Client: The target is a DUF5659 domain-containing protein from unclassified Synechococcales: MALSDEELLAYASAWGFRCEADALGIMEIYPPRDSEADWKMMQRGDRWVLFAHGEPQLNFYLDDVLKFLKQRRSA

The starting minibinder is: MSPERREVRDFMNYMLSYLATALDRAEGGKASKKEISGYLRQLDVFEATAKVRKRRAKRKYHDSYEDMLTILDIARARLRKARAA

Modelled complex:
């Protein structure tokens, strides 16, 4: 079954990542609250953009986001 | 910002800038198989460097290096897929 954006965010939240919507309703995924990491992922169309230190850096496909979050999860 | 925090930031930014270019060229059909193999060898260099730096880094920076190592694994898989296409 293809994974929806809603299902992705449910997994990310369950894995301890912070999920938020910006002022325009665009979904963002942040490191856990107690992490020193300085990245975020922001939804852009059919891709997710990895930001590092405030700058957009790298496009992730949905599968890439899942692989990253699954490997970096705390729970 | 401490010198170590700056070093981690600068390495991550440099690595991500390189990856963005390599993936854009490889997935956009602008790189030969030989060029993509070169990108993969550079990713191995980034990986080795990150592992060495993680071993010497304060514990609070270990997650940043692990994030970088995970990003490298993702980029490597995408480059390999593009080379095979």
């Amino acid at each position: 079954m293809a994974l929806s954006d809603e299902e992705l965010l449910a997994y990310a939240s369950a894995w301890g990542f912070r999920c938020e919507a910006d002022a325009l309703g665009i979904m963002e995924i942040y490191p856990p609250r107690d992490s020193e990491a300085d990245w975020k992922m922001m939804q852009r169309g059919d891709r997710w953009v990895l930001f590092a230190h405030g700058e957009p850096q790298l496009n992730f496909y949905l599968d890439d986001v899942l692989k990253f979050l699954k490997q970096r999860r705390s729970a | 910002m401490s010198p170590e925090r700056r070093e981690v930031r600068d390495f991550m930014n440099y690595m991500l800038s390189y990856l963005a270019t390599a993936l854009d060229r490889a997935e956009g059909g602008k790189a030969s198989k030989k060029e993509i193999s070169g990108y993969l060898r550079q990713l191995d260099v980034f990986e080795a460097t990150a592992k060495v730096r993680k071993r010497r880094a304060k514990r609070k920076y270990h997650d940043s290096y692990e994030d970088m190592l995970t990003i490298l694994d993702i980029a490597r898989a995408r480059l390999r897929k593009a080379r095979a296409a």

Where do they meet?

Consultant: Binder helices 1 and 3 lie against a target surface that includes strand residues W39, L50, A52 and Q57 to F60, loop residues H53 and Y61, and a helix bearing D64, K67, F68, Q71 and R72. All structures and binding effects here are computed, not measured.

Client: What is the verdict on T70->V in the binder: tighter, looser or the same?

Consultant: Tighter, by prediction, so it becomes the current lead. Both side chains rest against target F68, Q71 and R72 from helix 3. Valine swaps a hydroxyl for a methyl, which probably suits the aromatic ring and neighbouring carbon chains. Binder L19 also gains contact with target L58.

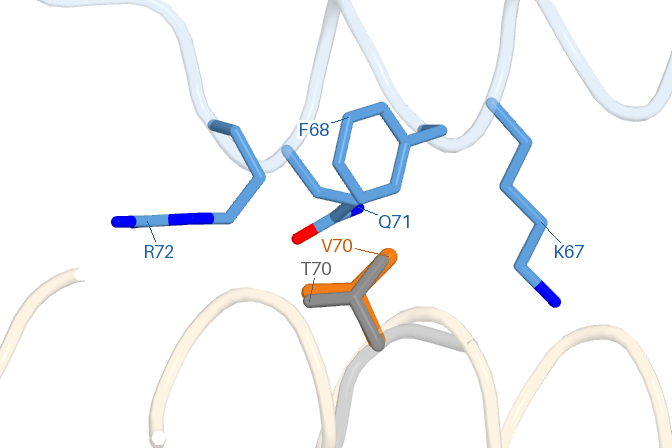
T70->V beside target K67, F68, Q71 and R72, with the old side chain gray, the new one orange and the target's residues blue. Throughout, dashed lines are the polar contacts of just the one model drawn; some don't hold up in repeat predictions, and the text doesn't count them.

Client: Does the A77->E variant hold the target more tightly?

Consultant: Seemingly not; its predicted grip stays similar. This helix 3 alanine has no steady contact, while glutamate forms a salt bridge with target K67. Water may offset much of that attraction. The current lead stands.

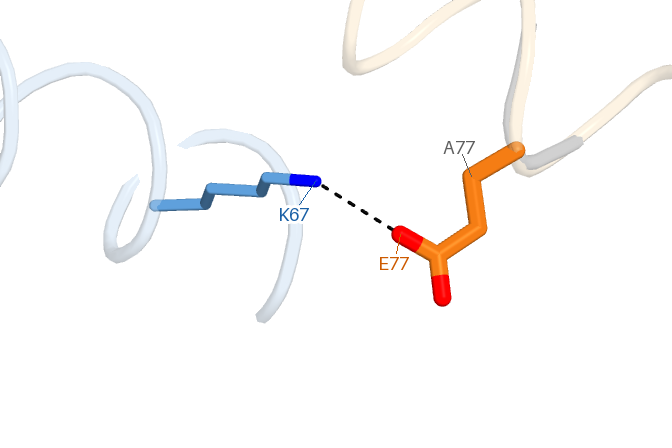
A77->E with target K67.

Client: Does L16->F + E66->I + R78->M hurt or help?

Consultant: It is predicted to hurt badly, leaving no reliable bound arrangement. In the current lead, binder L16 touches target L50, Q57 and L58, and binder E66 touches target R72. Binder R78 hydrogen-bonds to the target's N59 backbone, rests against its Y61 and pairs with its D64. Methionine lacks that charge, but the blame cannot be apportioned.

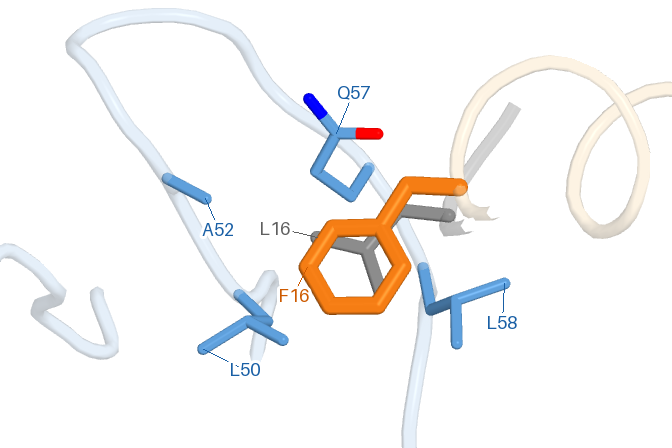
L16->F with target L50, A52, Q57 and L58.

Client: Tighter, looser or the same with E27->I?

Consultant: Looser, as modelled. The helix 1 glutamate hydrogen-bonds to target Y61, which isoleucine only grazes. Binder R78 also loses its bond to the target's N59 backbone, and binder I74 leaves target F60. A polar partner for the tyrosine may help seat this whole end.

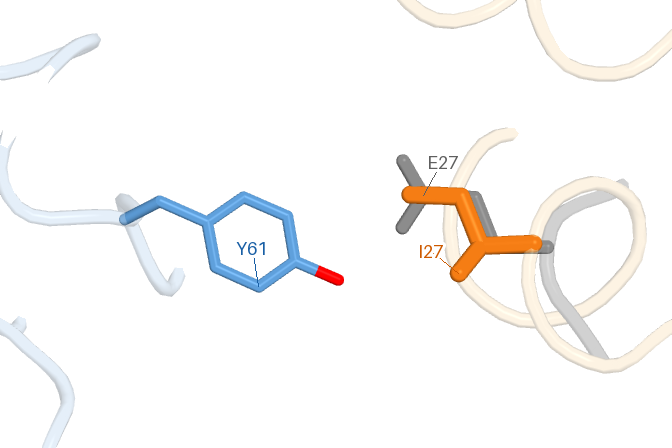
E27->I with target Y61.

Client: Does R78->W give a firmer hold?

Consultant: Seemingly not; the computed grip loosens greatly. Tryptophan still lies against target Y61 and hydrogen-bonds to target D64, but the salt bridge and the bond to the target's N59 backbone disappear. Arginine's charge and multiple hydrogen-bond donors appear hard to replace.

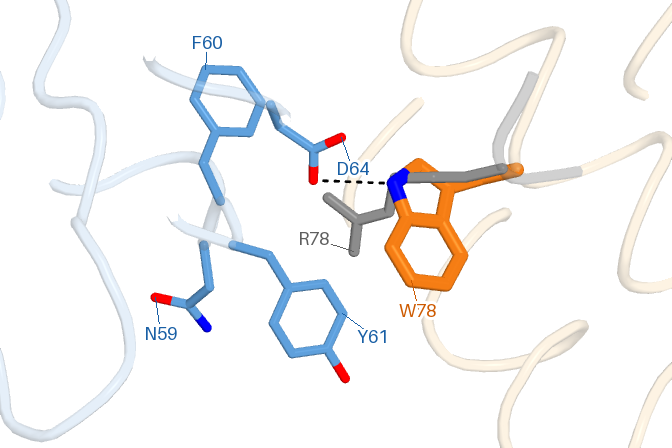
R78->W with target N59, F60, Y61 and D64.

Client: Is S64->T a help or a hindrance?

Consultant: Neither, the predictions say. Serine and threonine both just brush target A37 from helix 3, so the extra methyl seems to have little to do. The edit is not kept.

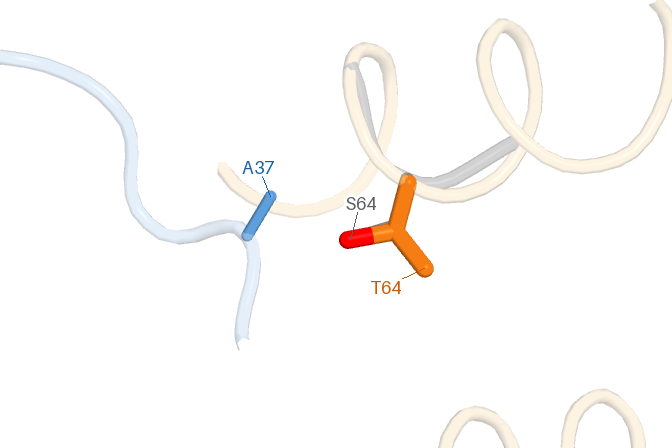
S64->T with target A37.

Client: Your verdict on A20->S?

Consultant: The same predicted binding. The helix 1 alanine skims target Q57 and L58, and serine adds a hydrogen bond to that glutamine's backbone. The bond may merely replace one with water, and alanine stays.

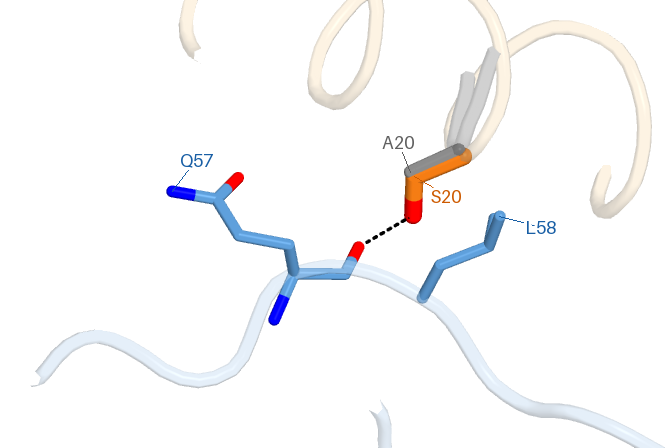
A20->S with target Q57 and L58.

Client: Does L19->R + S64->R + I74->E hold on more tightly?

Consultant: Seemingly not; predicted binding is far weaker, with no trustworthy placement. In the current lead, binder L19 meets target L58, binder S64 is peripheral, and binder I74 nestles among target F60, D64, K67 and F68. Burying charges at those nonpolar contacts is plausibly costly, though no edit is isolated.

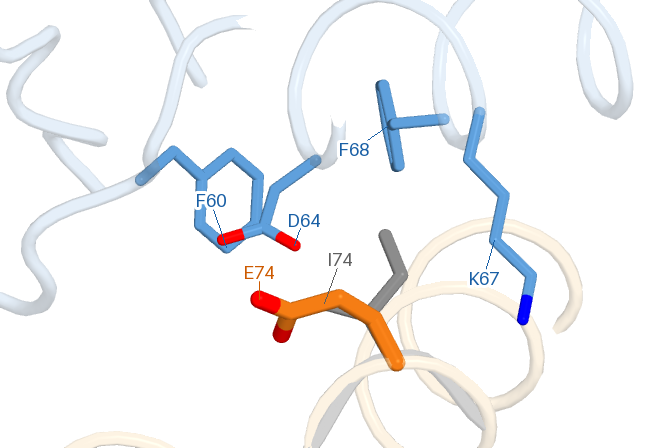
I74->E laid onto the earlier design's pose, with target F60, D64, K67 and F68.

Client: Does A20->F + L23->G + R78->H help or hurt?

Consultant: It hurts severely in the prediction, and the docking becomes uncertain. Binder A20 and L23 ordinarily skim target L58. Phenylalanine could crowd that spot, glycine could weaken helix 1, and histidine lacks arginine's reach toward target N59 and D64. Any of these may contribute.

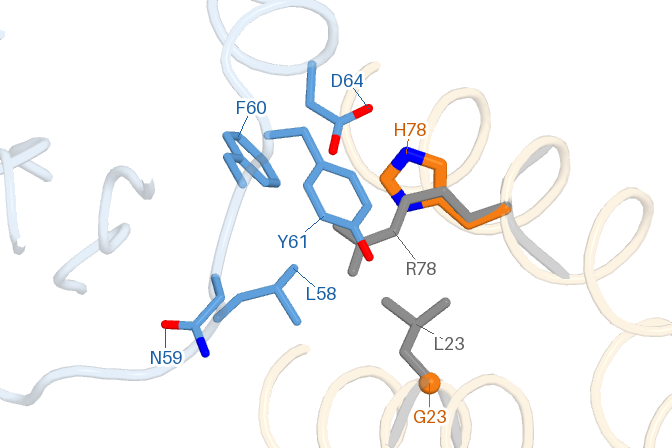
R78->H + L23->G laid onto the earlier design's pose, with target L58, N59, F60, Y61 and D64.

Client: Where does N13->A + D63->T + R78->D fall?

Consultant: Predicted binding is far looser, with no dependable pose. Binder N13 has only light contacts, but binder D63 makes a salt bridge and a backbone hydrogen bond with target R72. The variant removes that charge and puts an acid near target D64, so lost charge matching is a reasonable suspect.

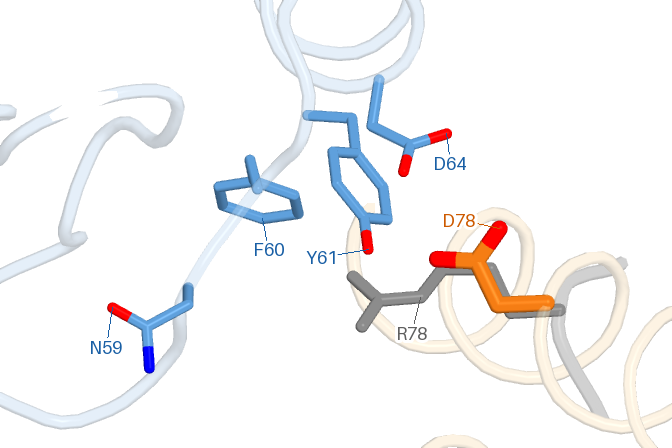
R78->D with target N59, F60, Y61 and D64.

Client: Does I74->F strengthen the grip?

Consultant: Seemingly not; the modelled grip is much weaker, and no convincing complex emerges. Isoleucine fits between target F60, D64, K67 and F68. Phenylalanine is also nonpolar, so its larger, rigid ring is the likely problem.

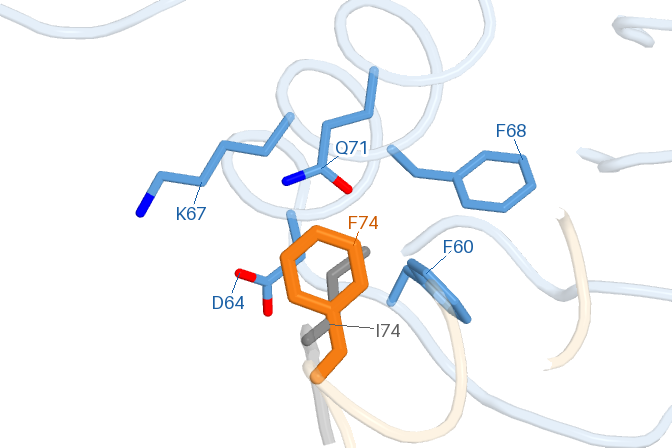
I74->F with target F60, D64, K67, F68 and Q71.

Client: Does V52->T + R55->A + E66->D hurt or help?

Consultant: It helps, by prediction, and this variant becomes the current lead. Binder positions 52 and 55, on helix 2, have no steady target contact before or after. Binder D66 touches target R72 just as the glutamate does. The contacts do not explain the gain, and no single edit can take credit.

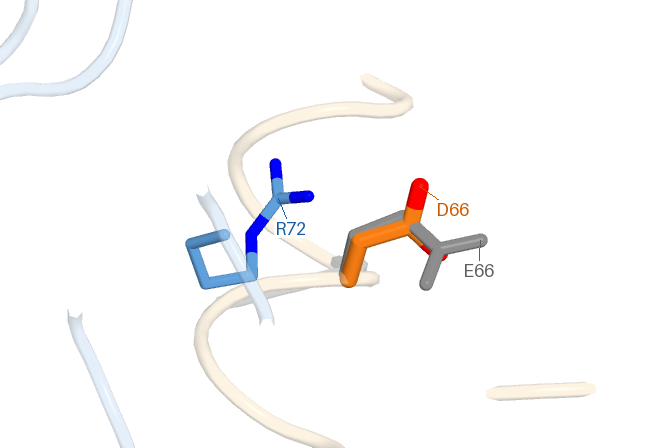
E66->D with target R72.

Client: Is binding tighter, looser or the same with D73->W?

Consultant: About the same, as computed. The helix 3 aspartate grazes target K67, whereas tryptophan lies against target K67 and Q71. Covering these flexible polar side chains apparently earns little, and the edit is dropped.

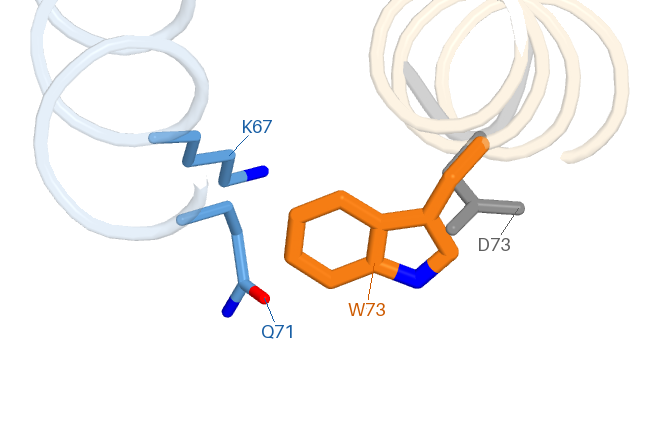
D73->W with target K67 and Q71.

Client: Does the L16->E variant cling more tightly?

Consultant: Seemingly not; its predicted hold loosens sharply. Leucine reaches from helix 1 to target L50 and Q57, while glutamate keeps only the glutamine contact. A charge probably sits poorly beside this nonpolar strand surface.

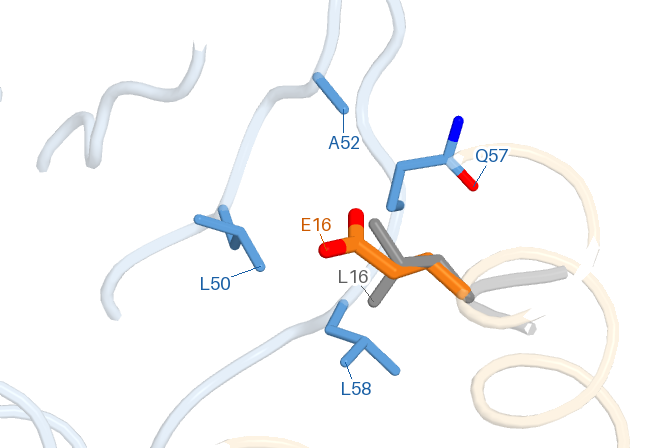
L16->E with target L50, A52, Q57 and L58.

Client: Help or harm from L16->K + E27->M + D67->N?

Consultant: Heavy predicted harm, with no credible binding geometry. Binder D67 normally hydrogen-bonds to target W39, touches its F68 and forms a salt bridge with its R72, which asparagine cannot do. The variant also puts a charge near target L50 and removes the acid facing target Y61, so the causes are entangled.

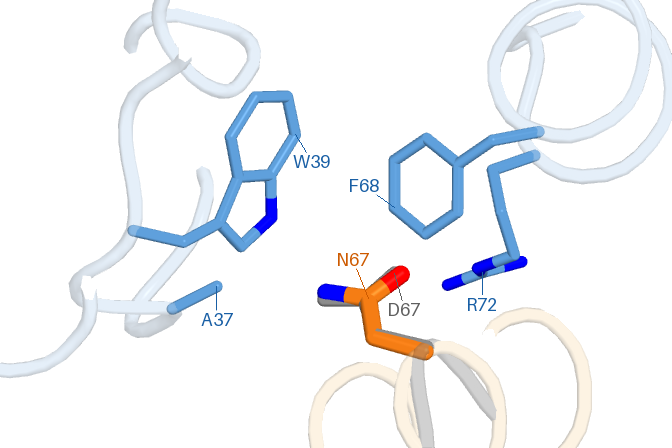
D67->N laid onto the earlier design's pose, with target A37, W39, F68 and R72.

Client: And the verdict on L16->F alone?

Consultant: Looser, in the prediction. The ring keeps leucine's contacts with target L50 and Q57 and adds target A52 and L58, but binder R5 loses its salt bridge with target E36. The extra bulk may shift helix 1, so touching more need not mean fitting better.

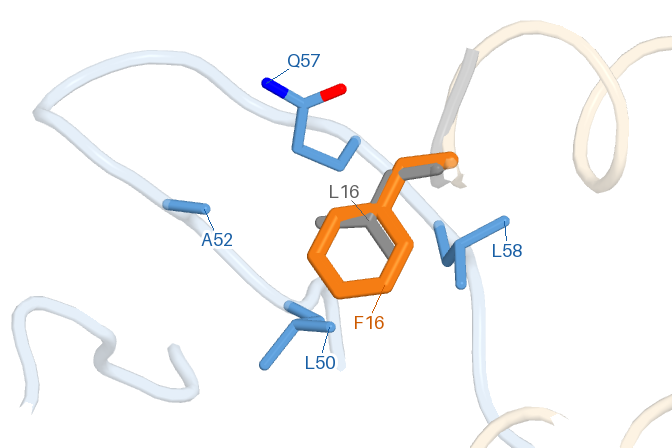
L16->F with target L50, A52, Q57 and L58.

Client: Does N13->R tighten the hold?

Consultant: Seemingly not; the expected grip is similar. The helix 1 asparagine brushes target A52, H53 and Q57. Arginine brushes target H53, E55 and Q57 without forming a salt bridge. This looks like a tolerant edge position, and the current lead stands.

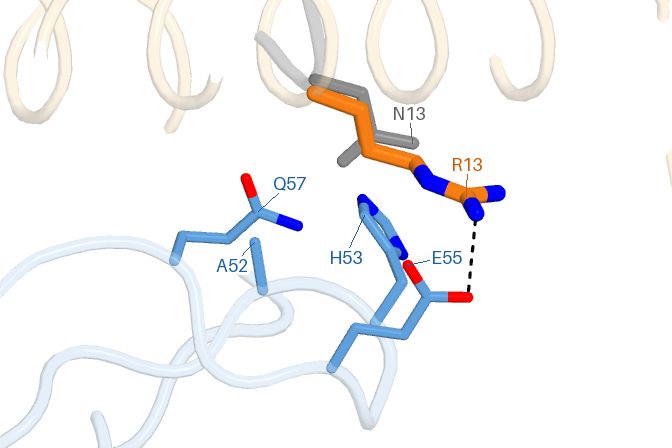
N13->R with target A52, H53, E55 and Q57.

Client: Does I71->L hurt or help?

Consultant: It is predicted to hurt greatly. Leucine keeps this helix 3 position's contacts with target L50 and F68 and adds target F60. However, binder I74 loses target F60, and binder E27 loses its hydrogen bond to target Y61. Moving the side chain's branch point seems enough to unsettle the neighbours.

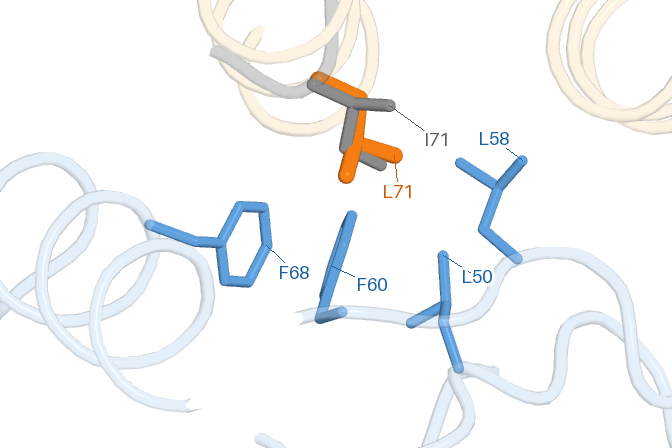
I71->L with target L50, L58, F60 and F68.

Client: Tighter, looser or the same with N13->W + L16->T + D66->E?

Consultant: The same, by prediction, so it is not adopted. Binder W13 now rests against target E55 and Q57. Binder T16 gives up target L50 but hydrogen-bonds to target Q57, and binder E66 still touches target R72. Binder R9 also gains a hydrogen bond to target H53. Gains and losses may cancel, but their shares are unknown.

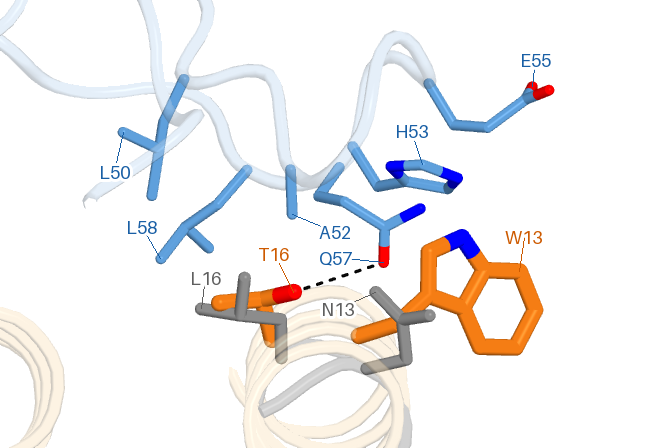
L16->T + N13->W with target L50, A52, H53, E55, Q57 and L58.

Client: Which design comes out best overall?

Consultant: The one carrying V52->T + R55->A + E66->D + T70->V. Its predicted binding is far better than the starting design's, and its interface is modelled with confidence.

Its sequence is: MSPERREVRDFMNYMLSYLATALDRAEGGKASKKEISGYLRQLDVFEATAKTRKARAKRKYHDSYDDMLVILDIARARLRKARAA

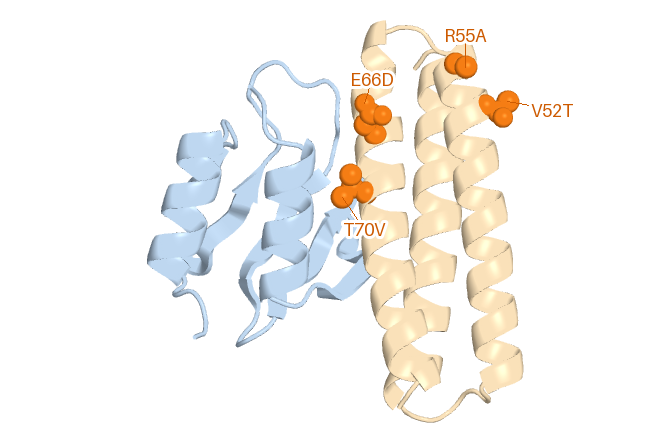
The final complex, with the target pale blue, the binder pale orange and the side chains that differ from the start as orange spheres.

Client: What does this target want from a binder?

Consultant: The predictions favor closely fitted nonpolar side chains on helix 3: binder V70, I71 and I74 around target F68, with the isoleucines extending to target L50 and F60. On helix 1 they favor binder L16 against target L50, although threonine is tolerated alongside other edits.

Around that core they favor binder R78 facing target N59, Y61 and D64, and binder E27 hydrogen-bonding to target Y61. Binder D63 and D67 pair with target R72 and look worth keeping, though neither is varied alone.

They disfavor a charge or large ring at binder position 16, leucine at 71, phenylalanine at 74 and losing the polar bonds at 27 or 78. Extra contacts at binder positions 20, 73 and 77 bring no clear predicted gain, so preserving the core's shape and its polar partners comes first.